Target, an NAD(P)-binding domain-containing protein from Helotiales: MHFLILGASGRTGSLVLAEALSQNHTVTALARNPSSIPEAPGLTVIKGTPSSSSDLTTVFTTGPKIDAVLVTLSSSRASDSPFAASTSPPDFLKNVISTVTQSMAAHGVKKIVYMSAFGVGSSNGALWLPMRLLINNSTMGKVGFQDHAAAEEVLKASGLEYSVVRSAMLKEGEKKSVVEYGAEGKGMGHLPGCTRKSVAGFMVELAERKKWENKVAVICN

Starting binder, a minibinder of 64 residues: LIKELRRIKRDDKELKKLFVEAARFEADKGLSPEERERRTEKLSRKVRKVANRLEENRDKVAKQ

Predicted structure:
Amino acid sequence: MHFLILGASGRTGSLVLAEALSQNHTVTALARNPSSIPEAPGLTVIKGTPSSSSDLTTVFTTGPKIDAVLVTLSSSRASDSPFAASTSPPDFLKNVISTVTQSMAAHGVKKIVYMSAFGVGSSNGALWLPMRLLINNSTMGKVGFQDHAAAEEVLKASGLEYSVVRSAMLKEGEKKSVVEYGAEGKGMGHLPGCTRKSVAGFMVELAERKKWENKVAVICN
Amino acid sequence: LIKELRRIKRDDKELKKLFVEAARFEADKGLSPEERERRTEKLSRKVRKVANRLEENRDKVAKQ
Repeated sequence: MHFLILGASGRTGSLVLAEALSQNHTVTALARNPSSIPEAPGLTVIKGTPSSSSDLTTVFTTGPKIDAVLVTLSSSRASDSPFAASTSPPDFLKNVISTVTQSMAAHGVKKIVYMSAFGVGSSNGALWLPMRLLINNSTMGKVGFQDHAAAEEVLKASGLEYSVVRSAMLKEGEKKSVVEYGAEGKGMGHLPGCTRKSVAGFMVELAERKKWENKVAVICN
Repeated sequence: LIKELRRIKRDDKELKKLFVEAARFEADKGLSPEERERRTEKLSRKVRKVANRLEENRDKVAKQ
């Protein structure tokens, strides 16, 4: 298959890229700084931003037909602290996903896999209360998770074949099997995590298969 | 600088205290749904006040 990866230079996005290539898929990566993405067989890097309709048109009209779009974008903060100031434009994910889904529809690309987070939208109530209060009263929750929630609503209204992955707290580690929950994520423990390699493996699996189609999955391991 | 660092230390301690209070509260199975909602909102307001002060003071330290 041929995938478009958005966010391929990020910590999880680079692992999605590696996973897709290791499974003999080919990839177009759209990146503002192409030099941030190492060259590899089967990889084409196009300079640009998913905020630009013209850059997306270039991606969808040149090169191989894109079978699925994989999105690992997140809003940014000044540091990894959940309280660090936002450094992204307001509604960054909402607006990018609106542009991406419109361009997909215009070019007959139907399948999208979107990385969100456990605690977004209908999964907020399943967070362990101390973590729920901490997140909901921080920049991570008030800006980051709310932007993810808005982007998810754009996906649900798009008419595309979407899958949303709400990952538990990202950690480093080996690729392992994930435990899959419904959209609310009920029954997870107090501090669930998921390795970035496992999230990457799961996202490529969803791009390959009719699994979690038009649904939201919460995952941990 | 010294004032901001002292405020950060105080507010980190308060946040840990609120975290423990939230854990004890969630473990209490004797509360009605209405009482749970009321106490959750009250605790959320306390956490928000501490979080806002932490964000402000950490920003001031980062700019120095």

The site on the target combined a helical surface, bearing the nonpolar L129, P130, L133 and L134 and the polar N137, T139 and K142, with loops that presented the aromatic rings of F83 and W128. The binder's first helix lay mainly against target W128, L129 and P130, while its second ran past L133 and N137 toward F83. All structures and binding outcomes described here were computed predictions, not laboratory measurements.

Each design made one swap in the parent sequence, meaning the best binder up to that point, and was compared with it.

## Design 1: E26M

E26M, in the first helix, came out behind in the prediction. The glutamate had hydrogen-bonded to target W128 and to the backbone of L129, while also resting against L129. Methionine cannot replace a carboxylate in such bonds, which may explain why the variant could not be placed reliably on the target. E26 stayed.

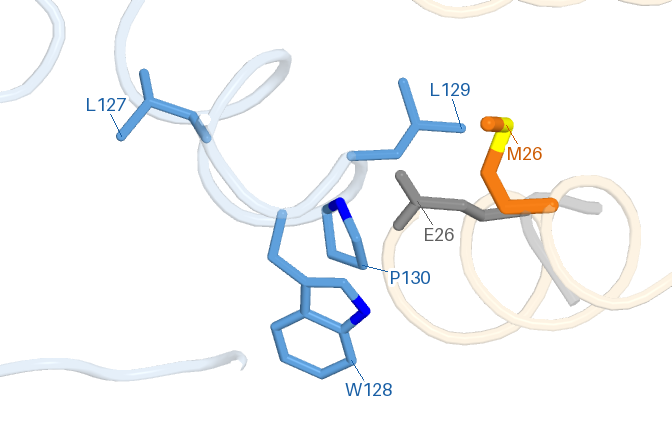
E26M near target W128 and L129, with the old side chain in gray, the new one in orange and target residues in blue. In every panel, a dashed line is a polar contact in that particular model; the text follows the consensus of the predictions, so the two can differ.

## Design 2: A22G

The prediction put A22G behind the parent sequence. One turn before E26, the alanine's methyl group had fitted against target L129 and P130, and with glycine no dependable binding arrangement emerged. Glycine removes that methyl and tends to loosen a helix, so either effect could have contributed. The swap was dropped.

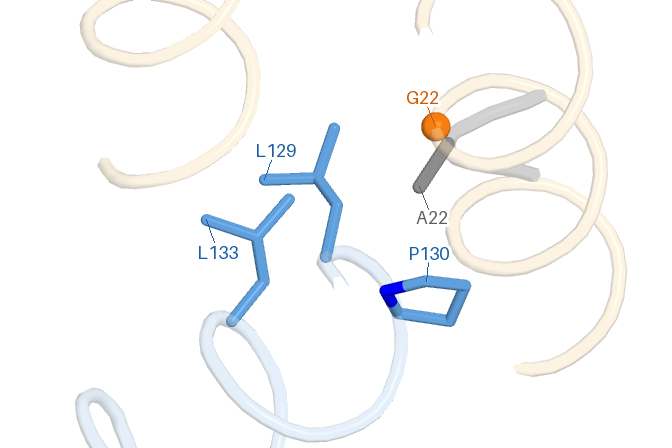
A22G beside target L129, P130 and L133.

## Design 3: E26F

With E26F, the design fell behind in the prediction, and its position on the target was uncertain. Phenylalanine offers plenty of nonpolar surface but cannot reproduce the glutamate's hydrogen bonds to target W128 and L129. Together with E26M, this suggested that the position needed a hydrogen-bond acceptor despite its greasy surroundings. The starting binder remained the parent sequence.

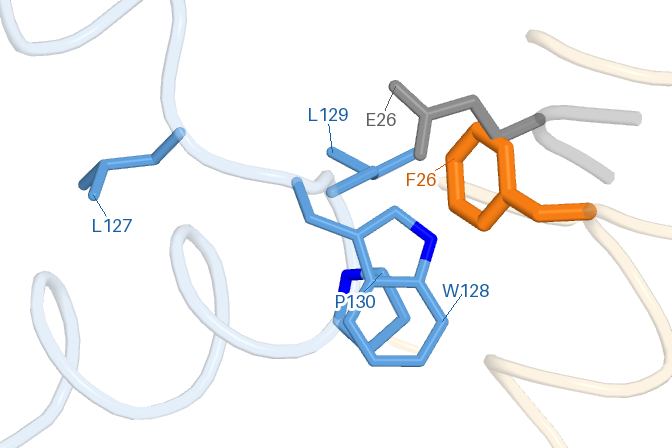
E26F with target L127, W128, L129 and P130.

## Design 4: E55I

E55I, in the second helix, came out far ahead in the prediction. The glutamate had touched target F83 and hydrogen-bonded to T139, whereas isoleucine nestled against F83 and S138. Binder L54 and R58 also came into contact with F83, although A22 lost touch with target L129.

A branched hydrocarbon probably suited the aromatic ring better than a charged group did. Burying a carboxylate means stripping away its water, a cost that a hydrogen bond does not always repay. E55I was carried forward.

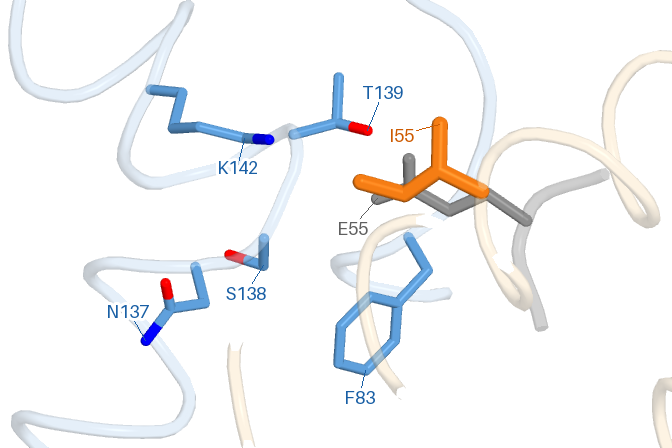
E55I among target F83, S138 and T139.

## Design 5: R58Y

R58Y moved the design ahead in the prediction. Near the end of the second helix, arginine had leaned on target F83 alone. Tyrosine kept that contact, reached S81 and A84, and formed a hydrogen bond to S81. Its ring and hydroxyl seemed well matched to a loop offering both nonpolar surface and a polar partner. The parent sequence now held E55I+R58Y.

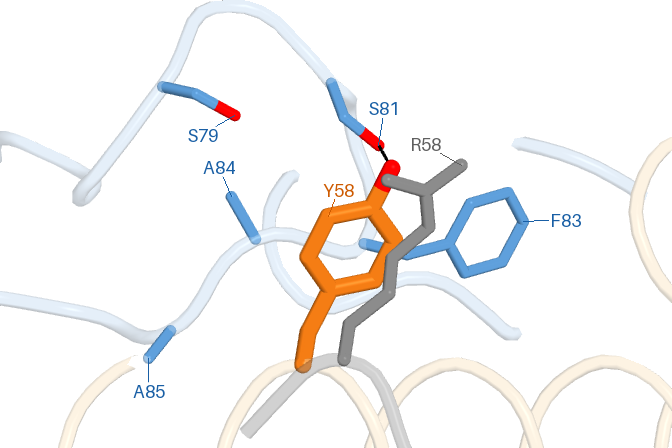
R58Y beside target S81, F83 and A84.

## Design 6: Y58T

Y58T landed far behind in the prediction. Where tyrosine had spanned target S81, F83 and A84, the threonine variant gave no trustworthy complex. Threonine also has a hydroxyl, but it was probably too short to reach S81 or cover the loop, so sharing a functional group was not enough. Y58 was kept.

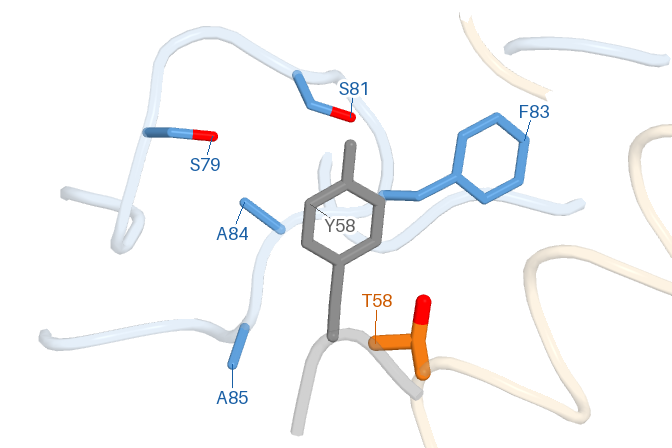
Y58T with target S79, S81, F83, A84 and A85.

## Design 7: N52W

The N52W design came out far behind in the prediction. Asparagine, on the second helix, had hydrogen-bonded to target K142, and with tryptophan the binder's placement became doubtful. Losing an acceptor for the lysine and adding a bulky ring were both plausible causes, which this swap could not separate. N52 remained.

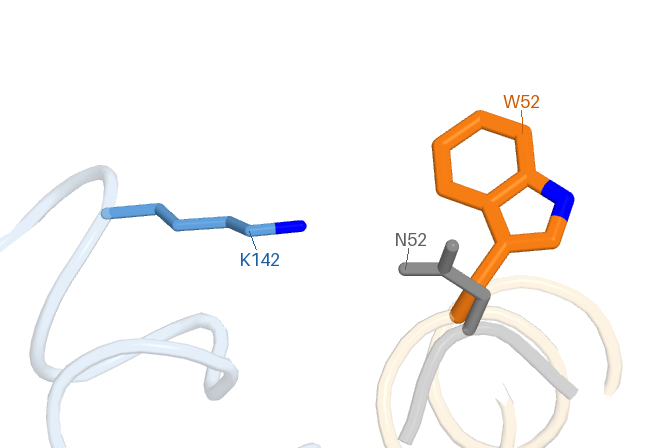
N52W and target K142.

## Design 8: I55S

I55S left the design behind the parent sequence in the prediction. Isoleucine had sat against target S138, while serine only grazed F83 and T139. A small polar side chain probably left unfilled the space that the hydrocarbon had occupied, and the swap was discarded.

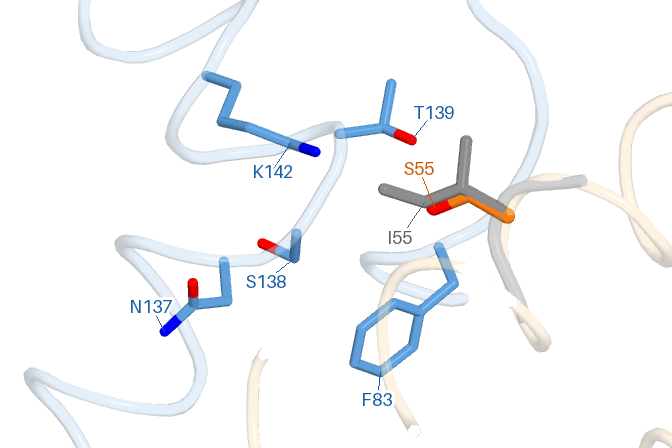
I55S near target F83, S138 and T139.

## Design 9: A51W

For A51W, the prediction placed the design far behind. The alanine, on the second helix, had been tucked against target F83 and N137, and the variant found no convincing fit. An alanine at an interface can mark a spot where the two proteins approach closely, and tryptophan likely needed more room than this one offered. A51 was retained.

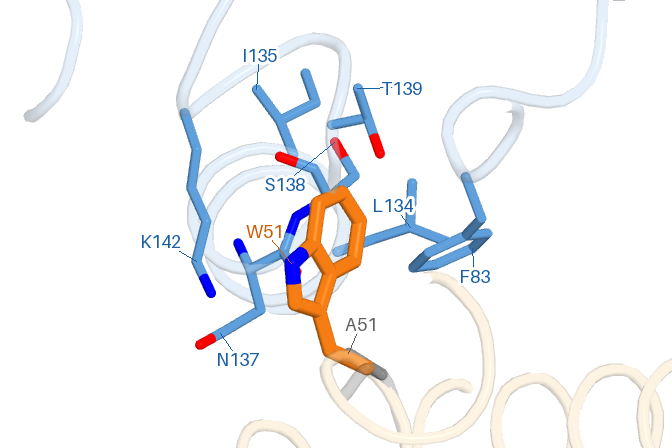
A51W among target F83, L134, N137 and their neighbours.

## Design 10: F19M

F19M, in the first helix, came out ahead in the prediction. Phenylalanine had contacted target W128, P130 and M131. Methionine kept P130 and exchanged the others for L134. Its flexible, unbranched chain may have followed this helical surface better than a rigid ring could, a reminder that fit can matter more than bulk. The parent sequence became F19M+E55I+R58Y.

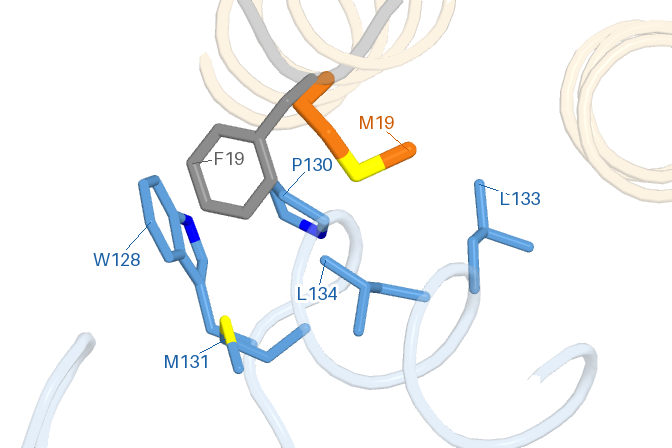
F19M with target W128, P130, M131 and L134.

## Design 11: D59I

D59I dropped the design far behind in the prediction. The aspartate, late in the second helix, had only brushed target A85, and isoleucine made no consistent contact. The whole binder shifted, however: its A22 and F25 met target W128 and its E26 met H190, while M19 lost P130 and A22 lost L129 and P130.

The position may have favored an acidic or water-loving side chain, but the local contacts did not explain so large an effect. D59 stayed.

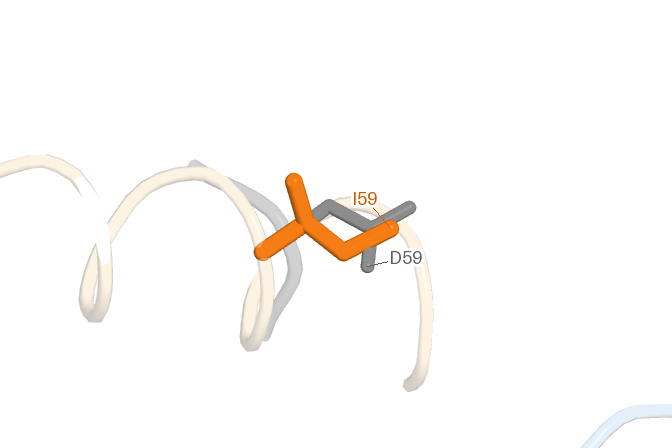
D59I, with the earlier binder overlaid on the new pose and no target residue near enough to draw.

## Design 12: I55Q

The prediction set I55Q far behind the parent sequence. Isoleucine's snug contact with target F83 and S138 gave way to a faint touch on F83 and T139. Glutamine is much larger than serine, so small size alone could not account for the results here. Glutamate, serine and glutamine had all trailed isoleucine, pointing to a need for nonpolar bulk. I55 was kept.

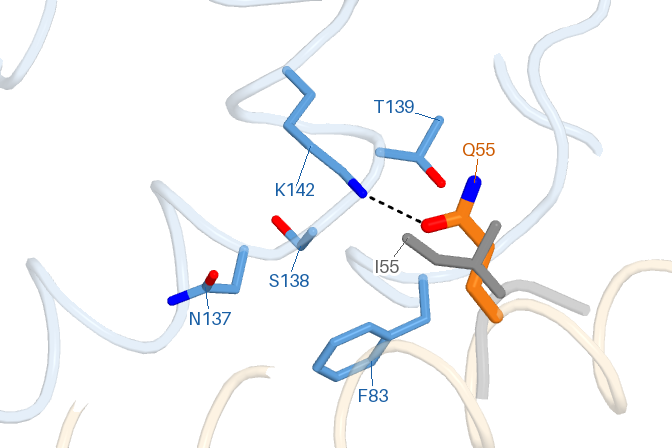
I55Q beside target F83, S138 and T139.

## Design 13: R48H

R48H, in the second helix, finished far behind in the prediction. In the parent sequence, arginine only skimmed target N137, and histidine made similarly light contact with L133 and N137. These contacts did not explain the gap. Histidine is shorter, mostly uncharged and less inclined to form a helix, any of which might have mattered. The swap was not adopted.

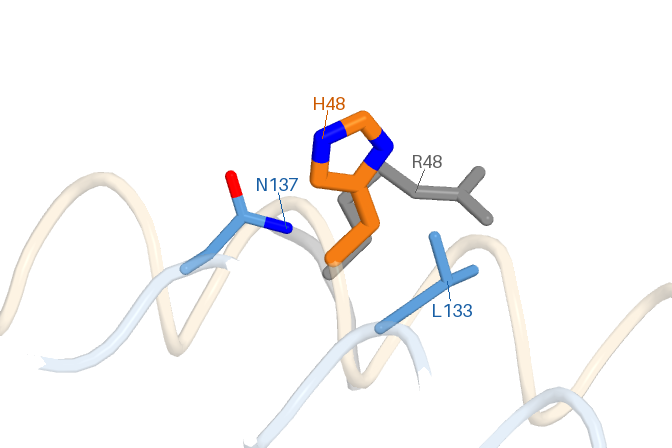
R48H near target L133 and N137, with the earlier binder overlaid on the new pose.

## Design 14: F25W

With F25W, in the first helix, the design came out behind in the prediction. Both rings lay against target L129, but other contacts suffered. Binder A22 lost L129, E26 lost its hydrogen bond to the L129 backbone, and I55 lost target F83. The larger ring may have kept its neighbours from seating closely. The parent sequence was unchanged.

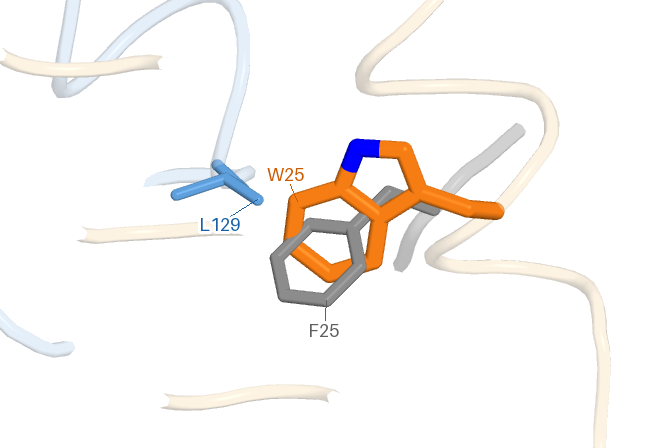
F25W and target L129.

## Design 15: M19V

M19V fell behind the parent sequence in the prediction. Methionine had pressed against target P130 and L134, which valine scarcely reached, and binder A22 lost contact with target L129. Since phenylalanine had also trailed methionine, the position appeared to reward reach combined with flexibility, beyond nonpolar character alone. M19 remained.

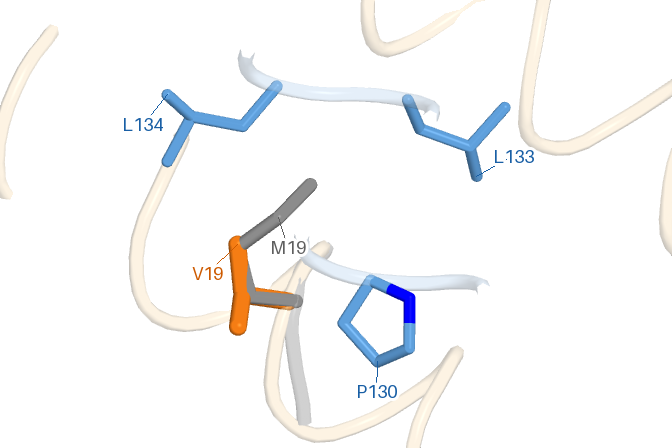
M19V with target P130, L133 and L134.

## Design 16: R48K

R48K came out about level in the prediction. Lysine, like arginine, made only glancing contact with target N137. Set beside R48H, this suggested that a long, positively charged, helix-friendly side chain served here, whatever the exact shape of its tip. With no clear gain, the parent sequence kept R48.

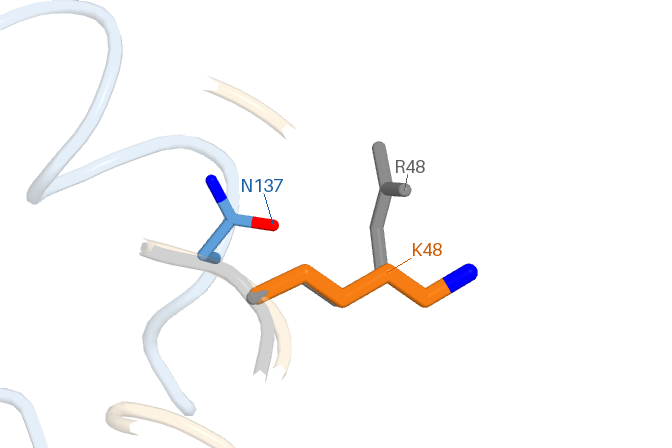
R48K beside target N137.

## Design 17: D59E

The prediction left D59E roughly even with the parent sequence. Both acids lightly touched target A85, and binder I55 lost its contact with target F83 at no evident cost. Tolerance of glutamate but not isoleucine fitted the idea that charge or polarity mattered at this edge of the interface. The swap was not carried forward.

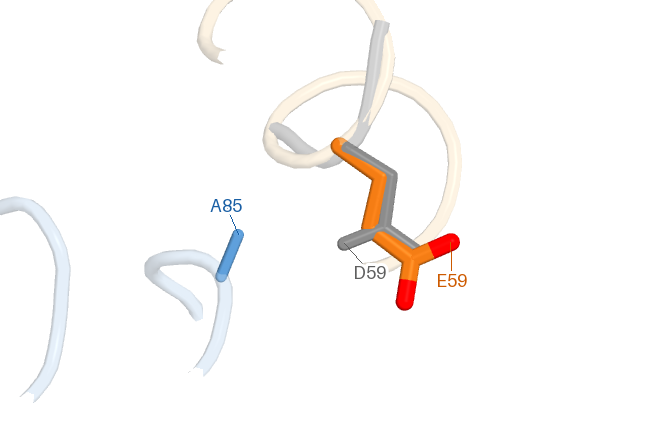
D59E near target A85.

## Design 18: F25L

F25L came out ahead in the prediction. Leucine rested on target L129 as phenylalanine had, and on the other helix binder R48 settled against target N137. Leucine led phenylalanine and phenylalanine led tryptophan, so a more compact nonpolar side chain probably covered L129 while letting the rest of the binder sit better. F25L was kept.

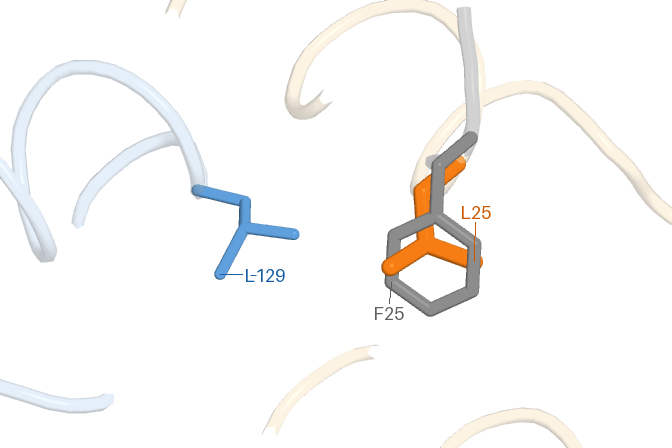
F25L beside target L129.

## The resulting binder

The best design overall carried F19M+F25L+E55I+R58Y. It came out far ahead of the starting binder in the prediction, with a confidently modelled interface.

Final sequence: LIKELRRIKRDDKELKKLMVEAARLEADKGLSPEERERRTEKLSRKVRKVANRLIENYDKVAKQ

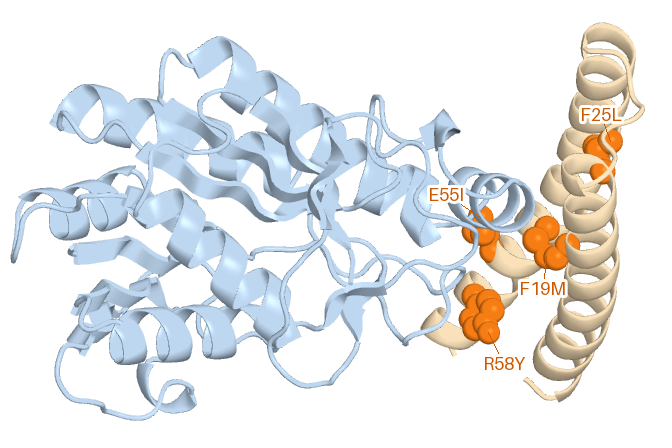
The whole final complex, with the target in pale blue, the binder in pale orange and side chains that differ from the start as orange spheres.

## What this target wants from a binder

On the binder's first helix, the predictions favored nonpolar side chains of well-matched size: a flexible methionine at 19 for target P130 and L134, alanine at 22 for L129 and P130, and a compact leucine at 25 for L129. Beside them, they favored glutamate at 26, hydrogen-bonded to target W128 and the L129 backbone.

On the second helix, they favored surrounding target F83 with a small residue at 51, a branched hydrocarbon at 55 and a tyrosine at 58 that also bonded to target S81. Asparagine at 52 supplied a partner for target K142. Binder L15, A23, L43, V47 and L54 added nonpolar contact but were never varied.

The predictions disfavored tryptophan at 25, 51 or 52, shortened side chains at 19, 22 or 58, nonpolar replacements at 26 and polar ones at 55. Even positions with little contact had preferences: the modelled binder fared best with a long basic residue at 48 and an acidic one at 59.